User: The target is a DUF4224 domain-containing protein from Variovorax: MPMTLLNRLCCAQLPLKIDDQSDIEKCDVLRAAQLIEADLPPVLHQRGRTVYSGQATVMRVTAKGQFAAKQHR
The starting nanobody, numbered sequentially along its chain, is: QVQLVESGGGMVQPGGSLRLSCAASGFTLYDALNSWVRRAPGKGPEWVSTIFGRSNSINYADSVKGRFTISRDNAKNTLYLQMNSLKPEDTALYYCAALDFPGDALHWGQGTQVTVSS

Structure prediction before any mutation:
């Protein structure tokens, strides 16, 4: 089974740059929920779609994020 | 098929209240990180509130704390946002979003408009 993004971040060497648009969007919600600390690139509006203008950088997974990762393994 | 359907938007005067609903199908909100996100005119998305499915850990943006309450009904597989003491700056298109952990997929609804004006 492929790992979730949150589980991958728990195992990764941080800071980590994220290029994939869908993963960047997931980082946005994970950050909003205080599961990670991350810098996100600005959002561009193109033809009604959300497009991120660069990379996200995940600096760390919080204690809440680590706990959530274990509950949804 | 996965679906999120928002309802409960409308026009209200400042100081008023609205309750938004988001009915989910095709996955279980209990297994997701559930969110309300708003887009005001000319602005990017603002994550308003989150609730973890299993842990019921809740977060709010500073701009809505004390006025908005997120909740979930597992039996109906439905997410709610109770919005009280509404202000003109709360005017936005409100979306339900859910990061489904088992599928590792972020799902979006179509949005429901909230307009707060005299």
């Amino acid at each position: 089974m492929p790992m979730t993004l949150l589980n991958r971040l728990c195992c990764a060497q941080l800071p980590l740059k994220i290029d994939d648009q869908s993963d960047i969007e997931k980082c946005d919600v994970l950050r909003a929920a205080q599961l990670i600390e991350a810098d996100l690139p600005p959002v561009l509006h193109q033809r009604g779609r959300t497009v991120y203008s660069g990379q996200a950088t995940v600096m760390r997974v919080t204690a809440k994020g680590q706990f959530a990762a274990k509950q949804h393994r | 098929q996965v679906q999120l359907v928002e309802s409960g938007g409308g026009m209200v005067q400042p100081g008023g209240s609205l309750r938004l609903s988001c009915a989910a199908s095709g996955f279980t909100l209990y297994d997701a990180l559930n969110s309300w996100v708003r887009r005001a005119p000319g602005k990017g998305p603002e994550w308003v509130s989150t609730i973890f499915g299993r842990s019921n850990s809740i977060n709010y943006a500073d701009s809505v704390k004390g006025r908005f309450t997120i909740s979930r009904d597992n039996a109906k597989n439905t997410l709610y946002l109770q919005m009280n003491s509404l202000k003109p700056e709360d005017t936005a298109l409100y979306y339900c979003a859910a990061l489904d952990f088992p599928g590792d997929a972020l799902h979006w609804g179509q949005g429901t408009q909230v307009t707060v004006s005299s």

Model: Every structure and effect described here is predicted, and none is measured.

User: I'm considering aspartate in place of Leu99, leucine in place of Phe101 and phenylalanine in place of Asp104 in the binder. Worth it?

Model: Probably not; binding is predicted to fall sharply. In CDR3, Leu99 rests on target Lys26, Val29 and Leu30, Phe101 meets target Leu6 and His72, and Asp104 forms a salt bridge with Lys26. The mutant has no reliable pose, perhaps because it puts charge against a greasy patch and removes an ion pair.

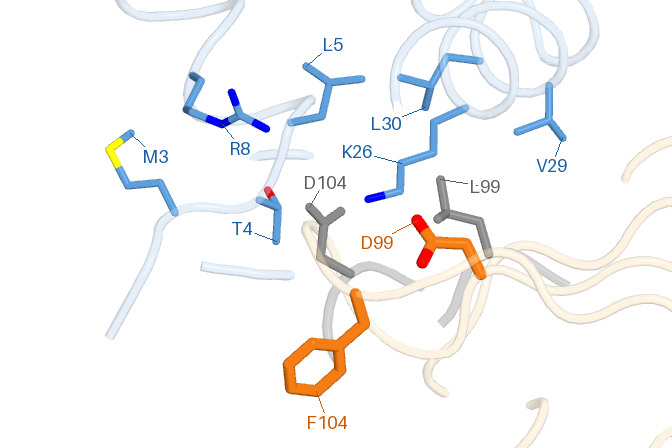
Phenylalanine in place of Asp104 and aspartate in place of Leu99, overlaid on the earlier pose, with old side chains gray, new ones orange and target residues, including Lys26 and Val29, blue. These views use one predicted model apiece and draw its polar contacts as dashes; the text goes by what most predictions agree on, which may be fewer bonds.

User: Could valine in place of Leu33, leucine in place of Asn59 and lysine in place of Asp104 boost affinity?

Model: No, predicted binding drops steeply. Binder Leu33 covers target Val29, Leu30 and Ala33, and Asn59 hydrogen-bonds to that alanine's backbone. No dependable complex emerges. The lysine may repel target Lys26, though any of the three could be responsible.

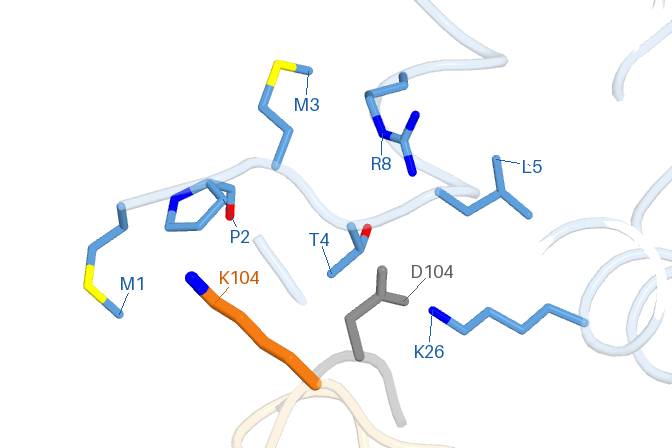
Lysine in place of Asp104, overlaid on the earlier pose near target Leu5 and Lys26.

User: Would tyrosine in place of Leu33, phenylalanine in place of Leu99 and glutamine in place of Ala105 be a step backward?

Model: Yes, modelled binding worsens greatly, and placement becomes uncertain. Ala105 has no stable contact, but both leucines meet target Val29 and Leu30, where two rings might be too bulky.

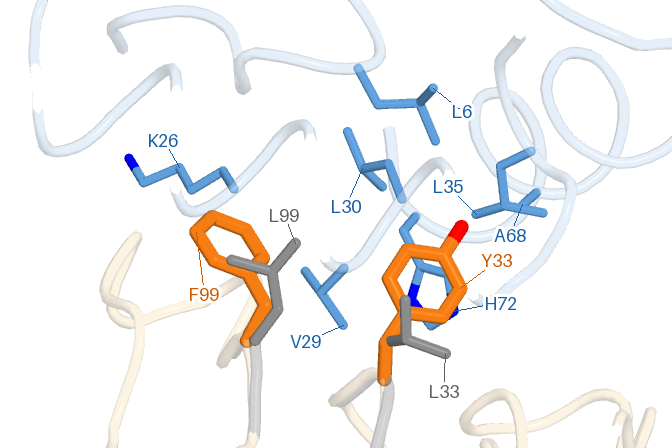
Phenylalanine in place of Leu99 and tyrosine in place of Leu33, overlaid on the earlier pose near target Val29 and Leu30.

User: Is the mutant with glycine in place of Asn56, leucine in place of Ser57 and isoleucine in place of Leu99 predicted to bind better?

Model: No, predicted much worse. Position 56 still has no steady contact, and 57 loses its faint touch on target Lys64. Isoleucine keeps leucine's partners, but packing rearranges elsewhere, with binder Phe52 leaving target Ala68.

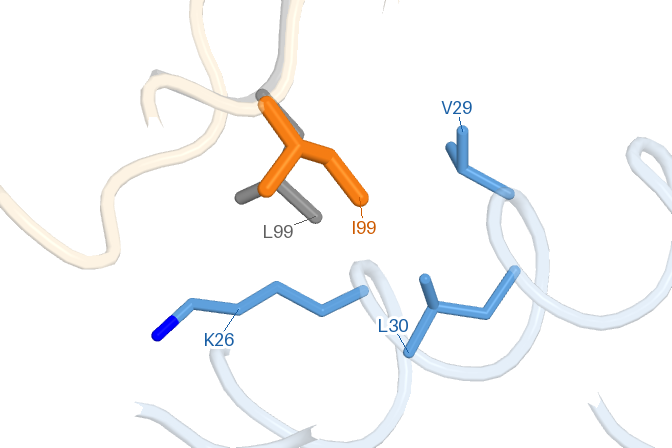
Isoleucine in place of Leu99, beside target Lys26, Val29 and Leu30.

User: Is isoleucine in place of Ser57 worth it?

Model: Not for binding; little change is expected. This CDR2 serine only grazes target Lys64. Isoleucine lies against it, but that apparently adds little.

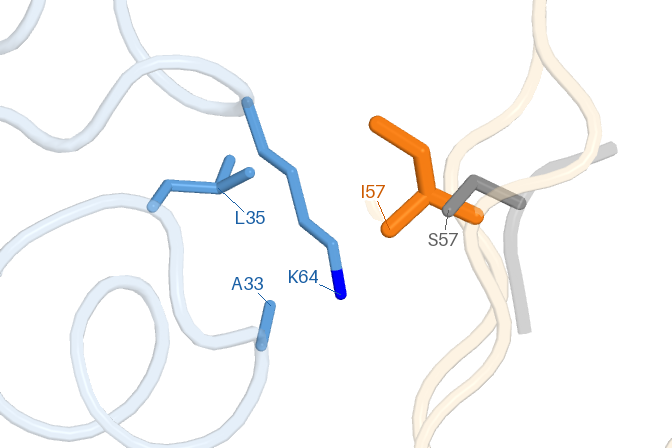
Isoleucine in place of Ser57, near target Leu35 and Lys64.

User: Could isoleucine in place of Leu99 alone boost affinity?

Model: No, a large loss is predicted. It still meets target Lys26, Val29 and Leu30, but binder Leu33 trades target Val29 for Leu35, and framework Arg39 loses its hydrogen bond to target Thr50. Branching nearer the backbone may disturb the surrounding fit.

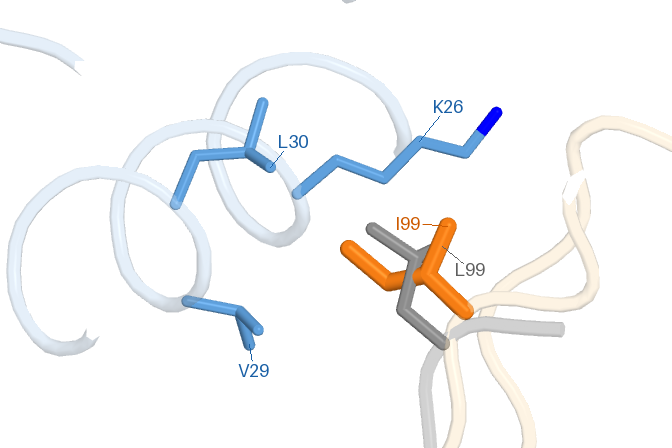
Isoleucine in place of Leu99, with target Lys26, Val29 and Leu30.

User: Would lysine in place of Pro102 and aspartate in place of Gly103 be a step backward?

Model: No, a predicted step forward, and this mutant becomes the incumbent. Neither CDR3 position holds a target contact before or after. Elsewhere, binder Asp104 gains packing on target Lys26, Pro45 reaches target Val43, and Asn59 hydrogen-bonds to target Gln34. The pair may act by reshaping the loop.

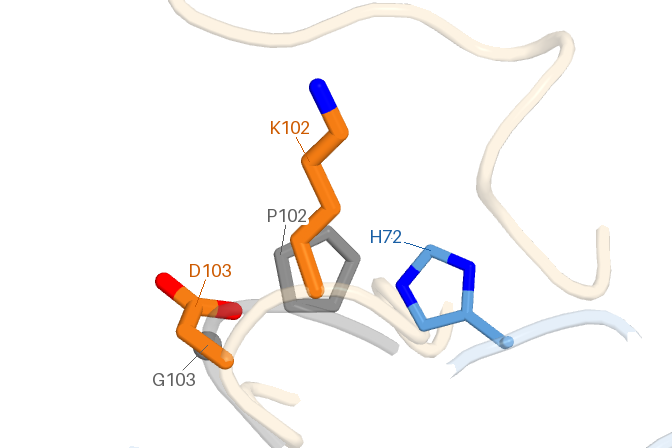
Lysine in place of Pro102 and aspartate in place of Gly103, with target His72.

User: Does serine in place of Thr50, with aspartate in place of Asn59 and valine in place of Leu99, make a better binder?

Model: No, it is predicted far worse than the incumbent, with no trustworthy pose. Binder Thr50 and Asn59 together cover target Ala32 through Gln34. Smaller side chains at 50 and 99 could leave gaps, and aspartate cannot donate asparagine's hydrogen bond.

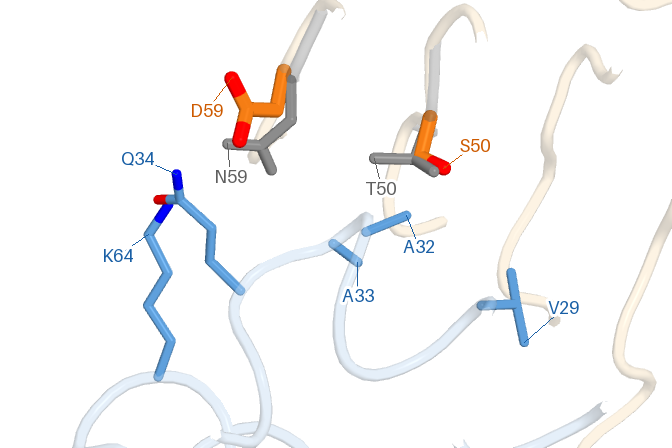
Aspartate in place of Asn59 and serine in place of Thr50, overlaid on the earlier pose near target Ala32, Ala33 and Gln34.

User: How about glutamine in place of both Phe101 and Lys102, plus leucine in place of Asp104?

Model: Probably not worthwhile; predicted binding falls heavily, and docking is unresolved. Lys102 has no steady partner, but the replacements remove the ring against target His72 and the charge paired with target Lys26.

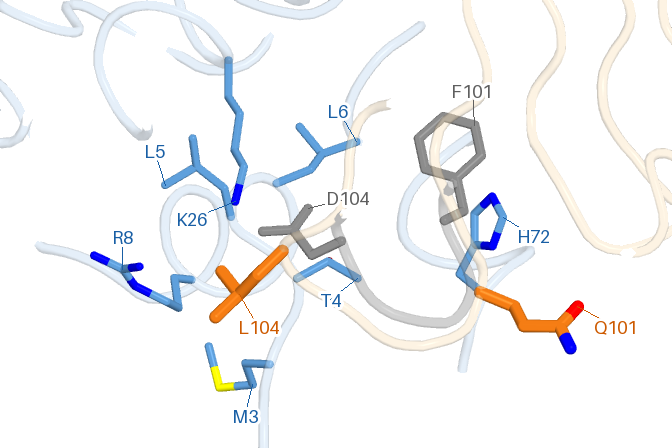
Leucine in place of Asp104 and glutamine in place of Phe101, near target Lys26 and His72.

User: Could asparagine in place of Arg54, phenylalanine in place of Leu99 and serine in place of Leu106 strengthen binding?

Model: No, much weaker binding is expected, without a settled pose. Arg54 only brushes target Gln71, while Leu106 leans on target Glu25. Disturbing Leu99's fit is a plausible cause, though not isolated here.

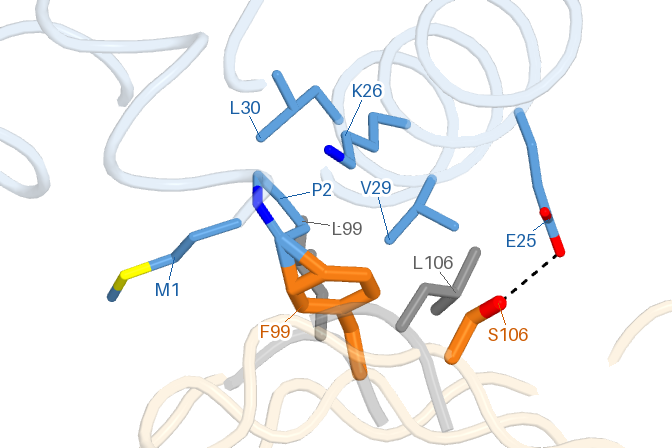
Phenylalanine in place of Leu99 and serine in place of Leu106, near target Glu25 and Val29.

User: Would methionine in place of Asp104 be a setback?

Model: Yes, a severe predicted one. Besides its salt bridge to target Lys26, the aspartate hydrogen-bonds to target Leu5's backbone and sits against Thr4. Methionine yields no convincing complex, suggesting that hydrophobic bulk cannot substitute for this carboxylate.

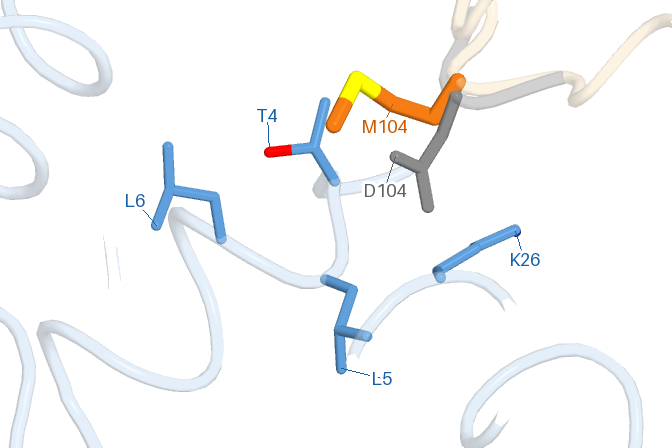
Methionine in place of Asp104, overlaid on the earlier pose near target Thr4, Leu5 and Lys26.

User: Is the mutant with asparagine in place of Asp31 the better binder?

Model: No, predicted comparable, so the incumbent stays. This CDR1 position loses only a glancing contact with target His72, so its charge seems dispensable.

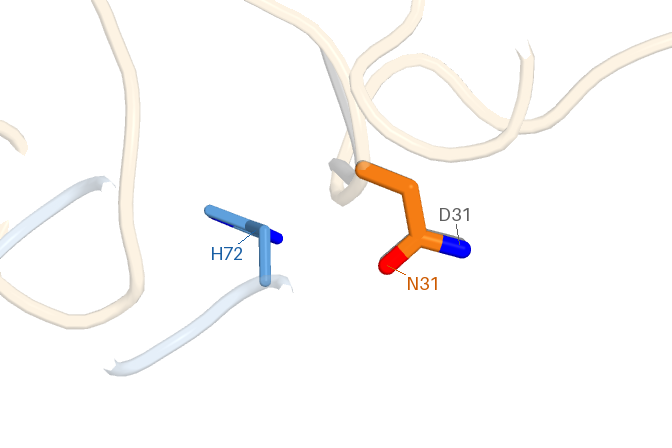
Asparagine in place of Asp31, with target His72.

User: Is glycine in place of Asn56 worthwhile by itself?

Model: Probably not; binding is predicted to fall a long way. Neither residue engages the target, yet the pose shifts and binder Leu33 leaves target Val29 and Leu30. Added flexibility in CDR2 might be responsible.

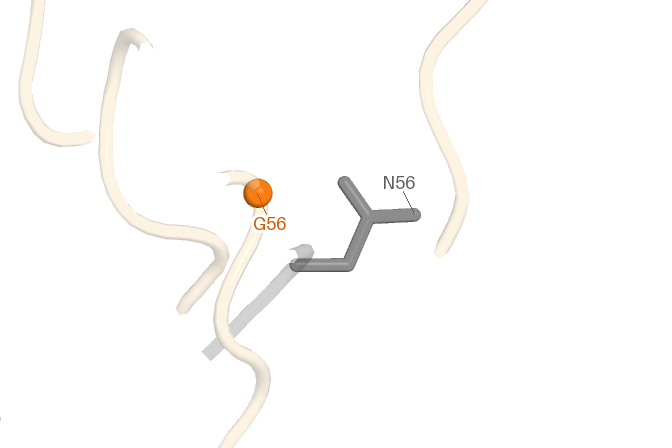
Glycine in place of Asn56, with no target residue close enough to draw.

User: Could aspartate in place of Phe52 boost affinity?

Model: Yes, a gain is predicted, making this the incumbent. The CDR2 ring lies on target Ala33 and Leu35, whereas aspartate hydrogen-bonds to target His72. Binder Arg54 also bonds to target Gln71's backbone. These polar links may outweigh the lost packing and binder Asp104's new proximity to like-charged target Asp23.

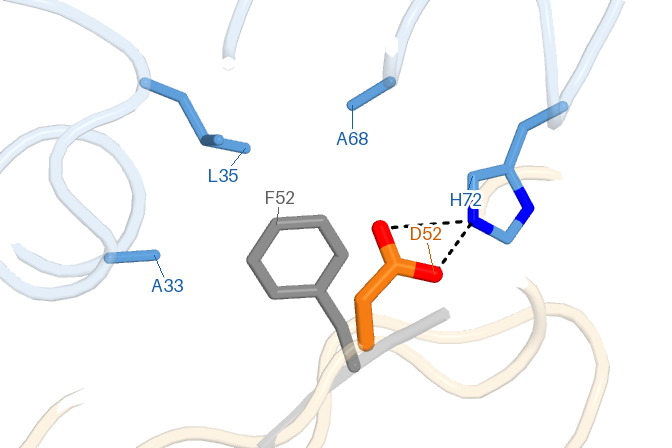
Aspartate in place of Phe52, near target Ala33, Leu35 and His72.

User: Would asparagine in place of Asp31, glycine in place of Asn56 and isoleucine in place of Ser57 together be a step backward?

Model: No, predicted binding improves, and all three join the incumbent. Asn31 barely reaches target His72 and Gly56 has no steady partner, like their predecessors. Ile57 nestles against target Leu35 and Lys64, where serine only skims the lysine, and binder Leu33 regains target Leu30. Singly, in earlier backgrounds, these replacements are neutral or harmful, so the gain may depend on their combination or on Asp52.

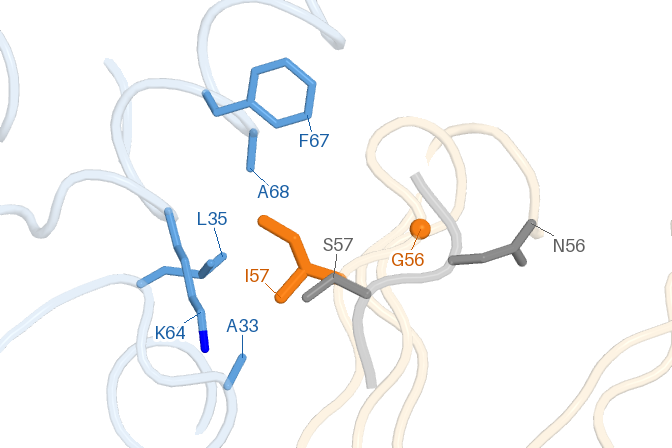
Isoleucine in place of Ser57 and glycine in place of Asn56, near target Leu35 and Lys64.

User: Is the mutant with lysine in place of Tyr30, alanine in place of Arg54 and aspartate in place of Asn59 better?

Model: No, predicted far worse, with no clear binding mode. Tyr30 hardly touches the target, but Arg54 and Asn59 bond to the backbones of target Gln71 and Ala32, respectively. Losing those donors may explain it.

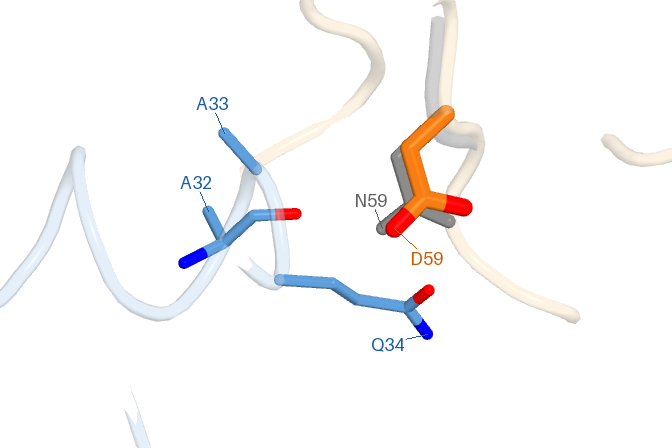
Aspartate in place of Asn59, overlaid on the earlier pose near target Ala32, Ala33 and Gln34.

User: I'm considering asparagine in place of Asp52. Worth it?

Model: Probably not; predicted binding collapses. Aspartate bonds to target His72, while the similarly sized amide gives no reliable pose. That pairing may need a carboxylate, although uncharged phenylalanine supports a complex through different contacts.

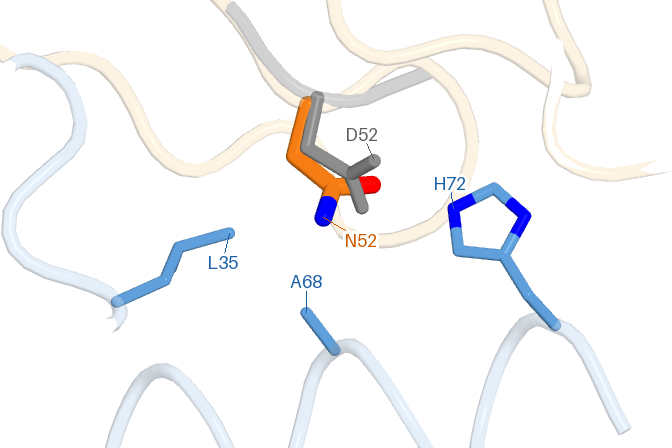
Asparagine in place of Asp52, overlaid on the earlier pose near target His72.

User: Which design is best overall?

Model: The incumbent, carrying Asn31, Asp52, Gly56, Ile57, Lys102 and Asp103, has a confidently modelled interface and is predicted to bind far better than the start: QVQLVESGGGMVQPGGSLRLSCAASGFTLYNALNSWVRRAPGKGPEWVSTIDGRSGIINYADSVKGRFTISRDNAKNTLYLQMNSLKPEDTALYYCAALDFKDDALHWGQGTQVTVSS

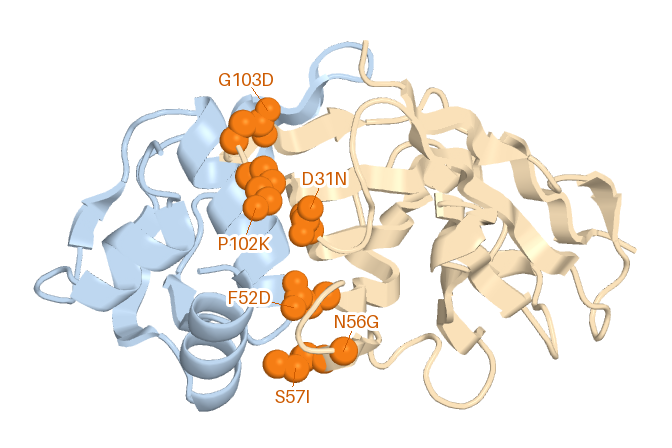
The whole final complex, target pale blue and binder pale orange, with side chains that differ from the start as orange spheres.

User: What does this target want from a binder?

Model: The predictions favor aspartate at binder position 104, facing target Lys26 and Leu5, aspartate at 52, facing target His72, and leucine at 99, against target Val29 and Leu30. Single replacements support each.

Less directly, they favor hydrophobic Leu33, Ile57 and Phe101, hydrogen-bond donors Arg54 and Asn59, and Lys102 paired with Asp103. Framework Trp47 also covers target Asp28, Val29 and Ala32, but is untested.

They argue against removing either key carboxylate, altering Leu99 even to isoleucine, or introducing Gly56 without its accompanying replacements.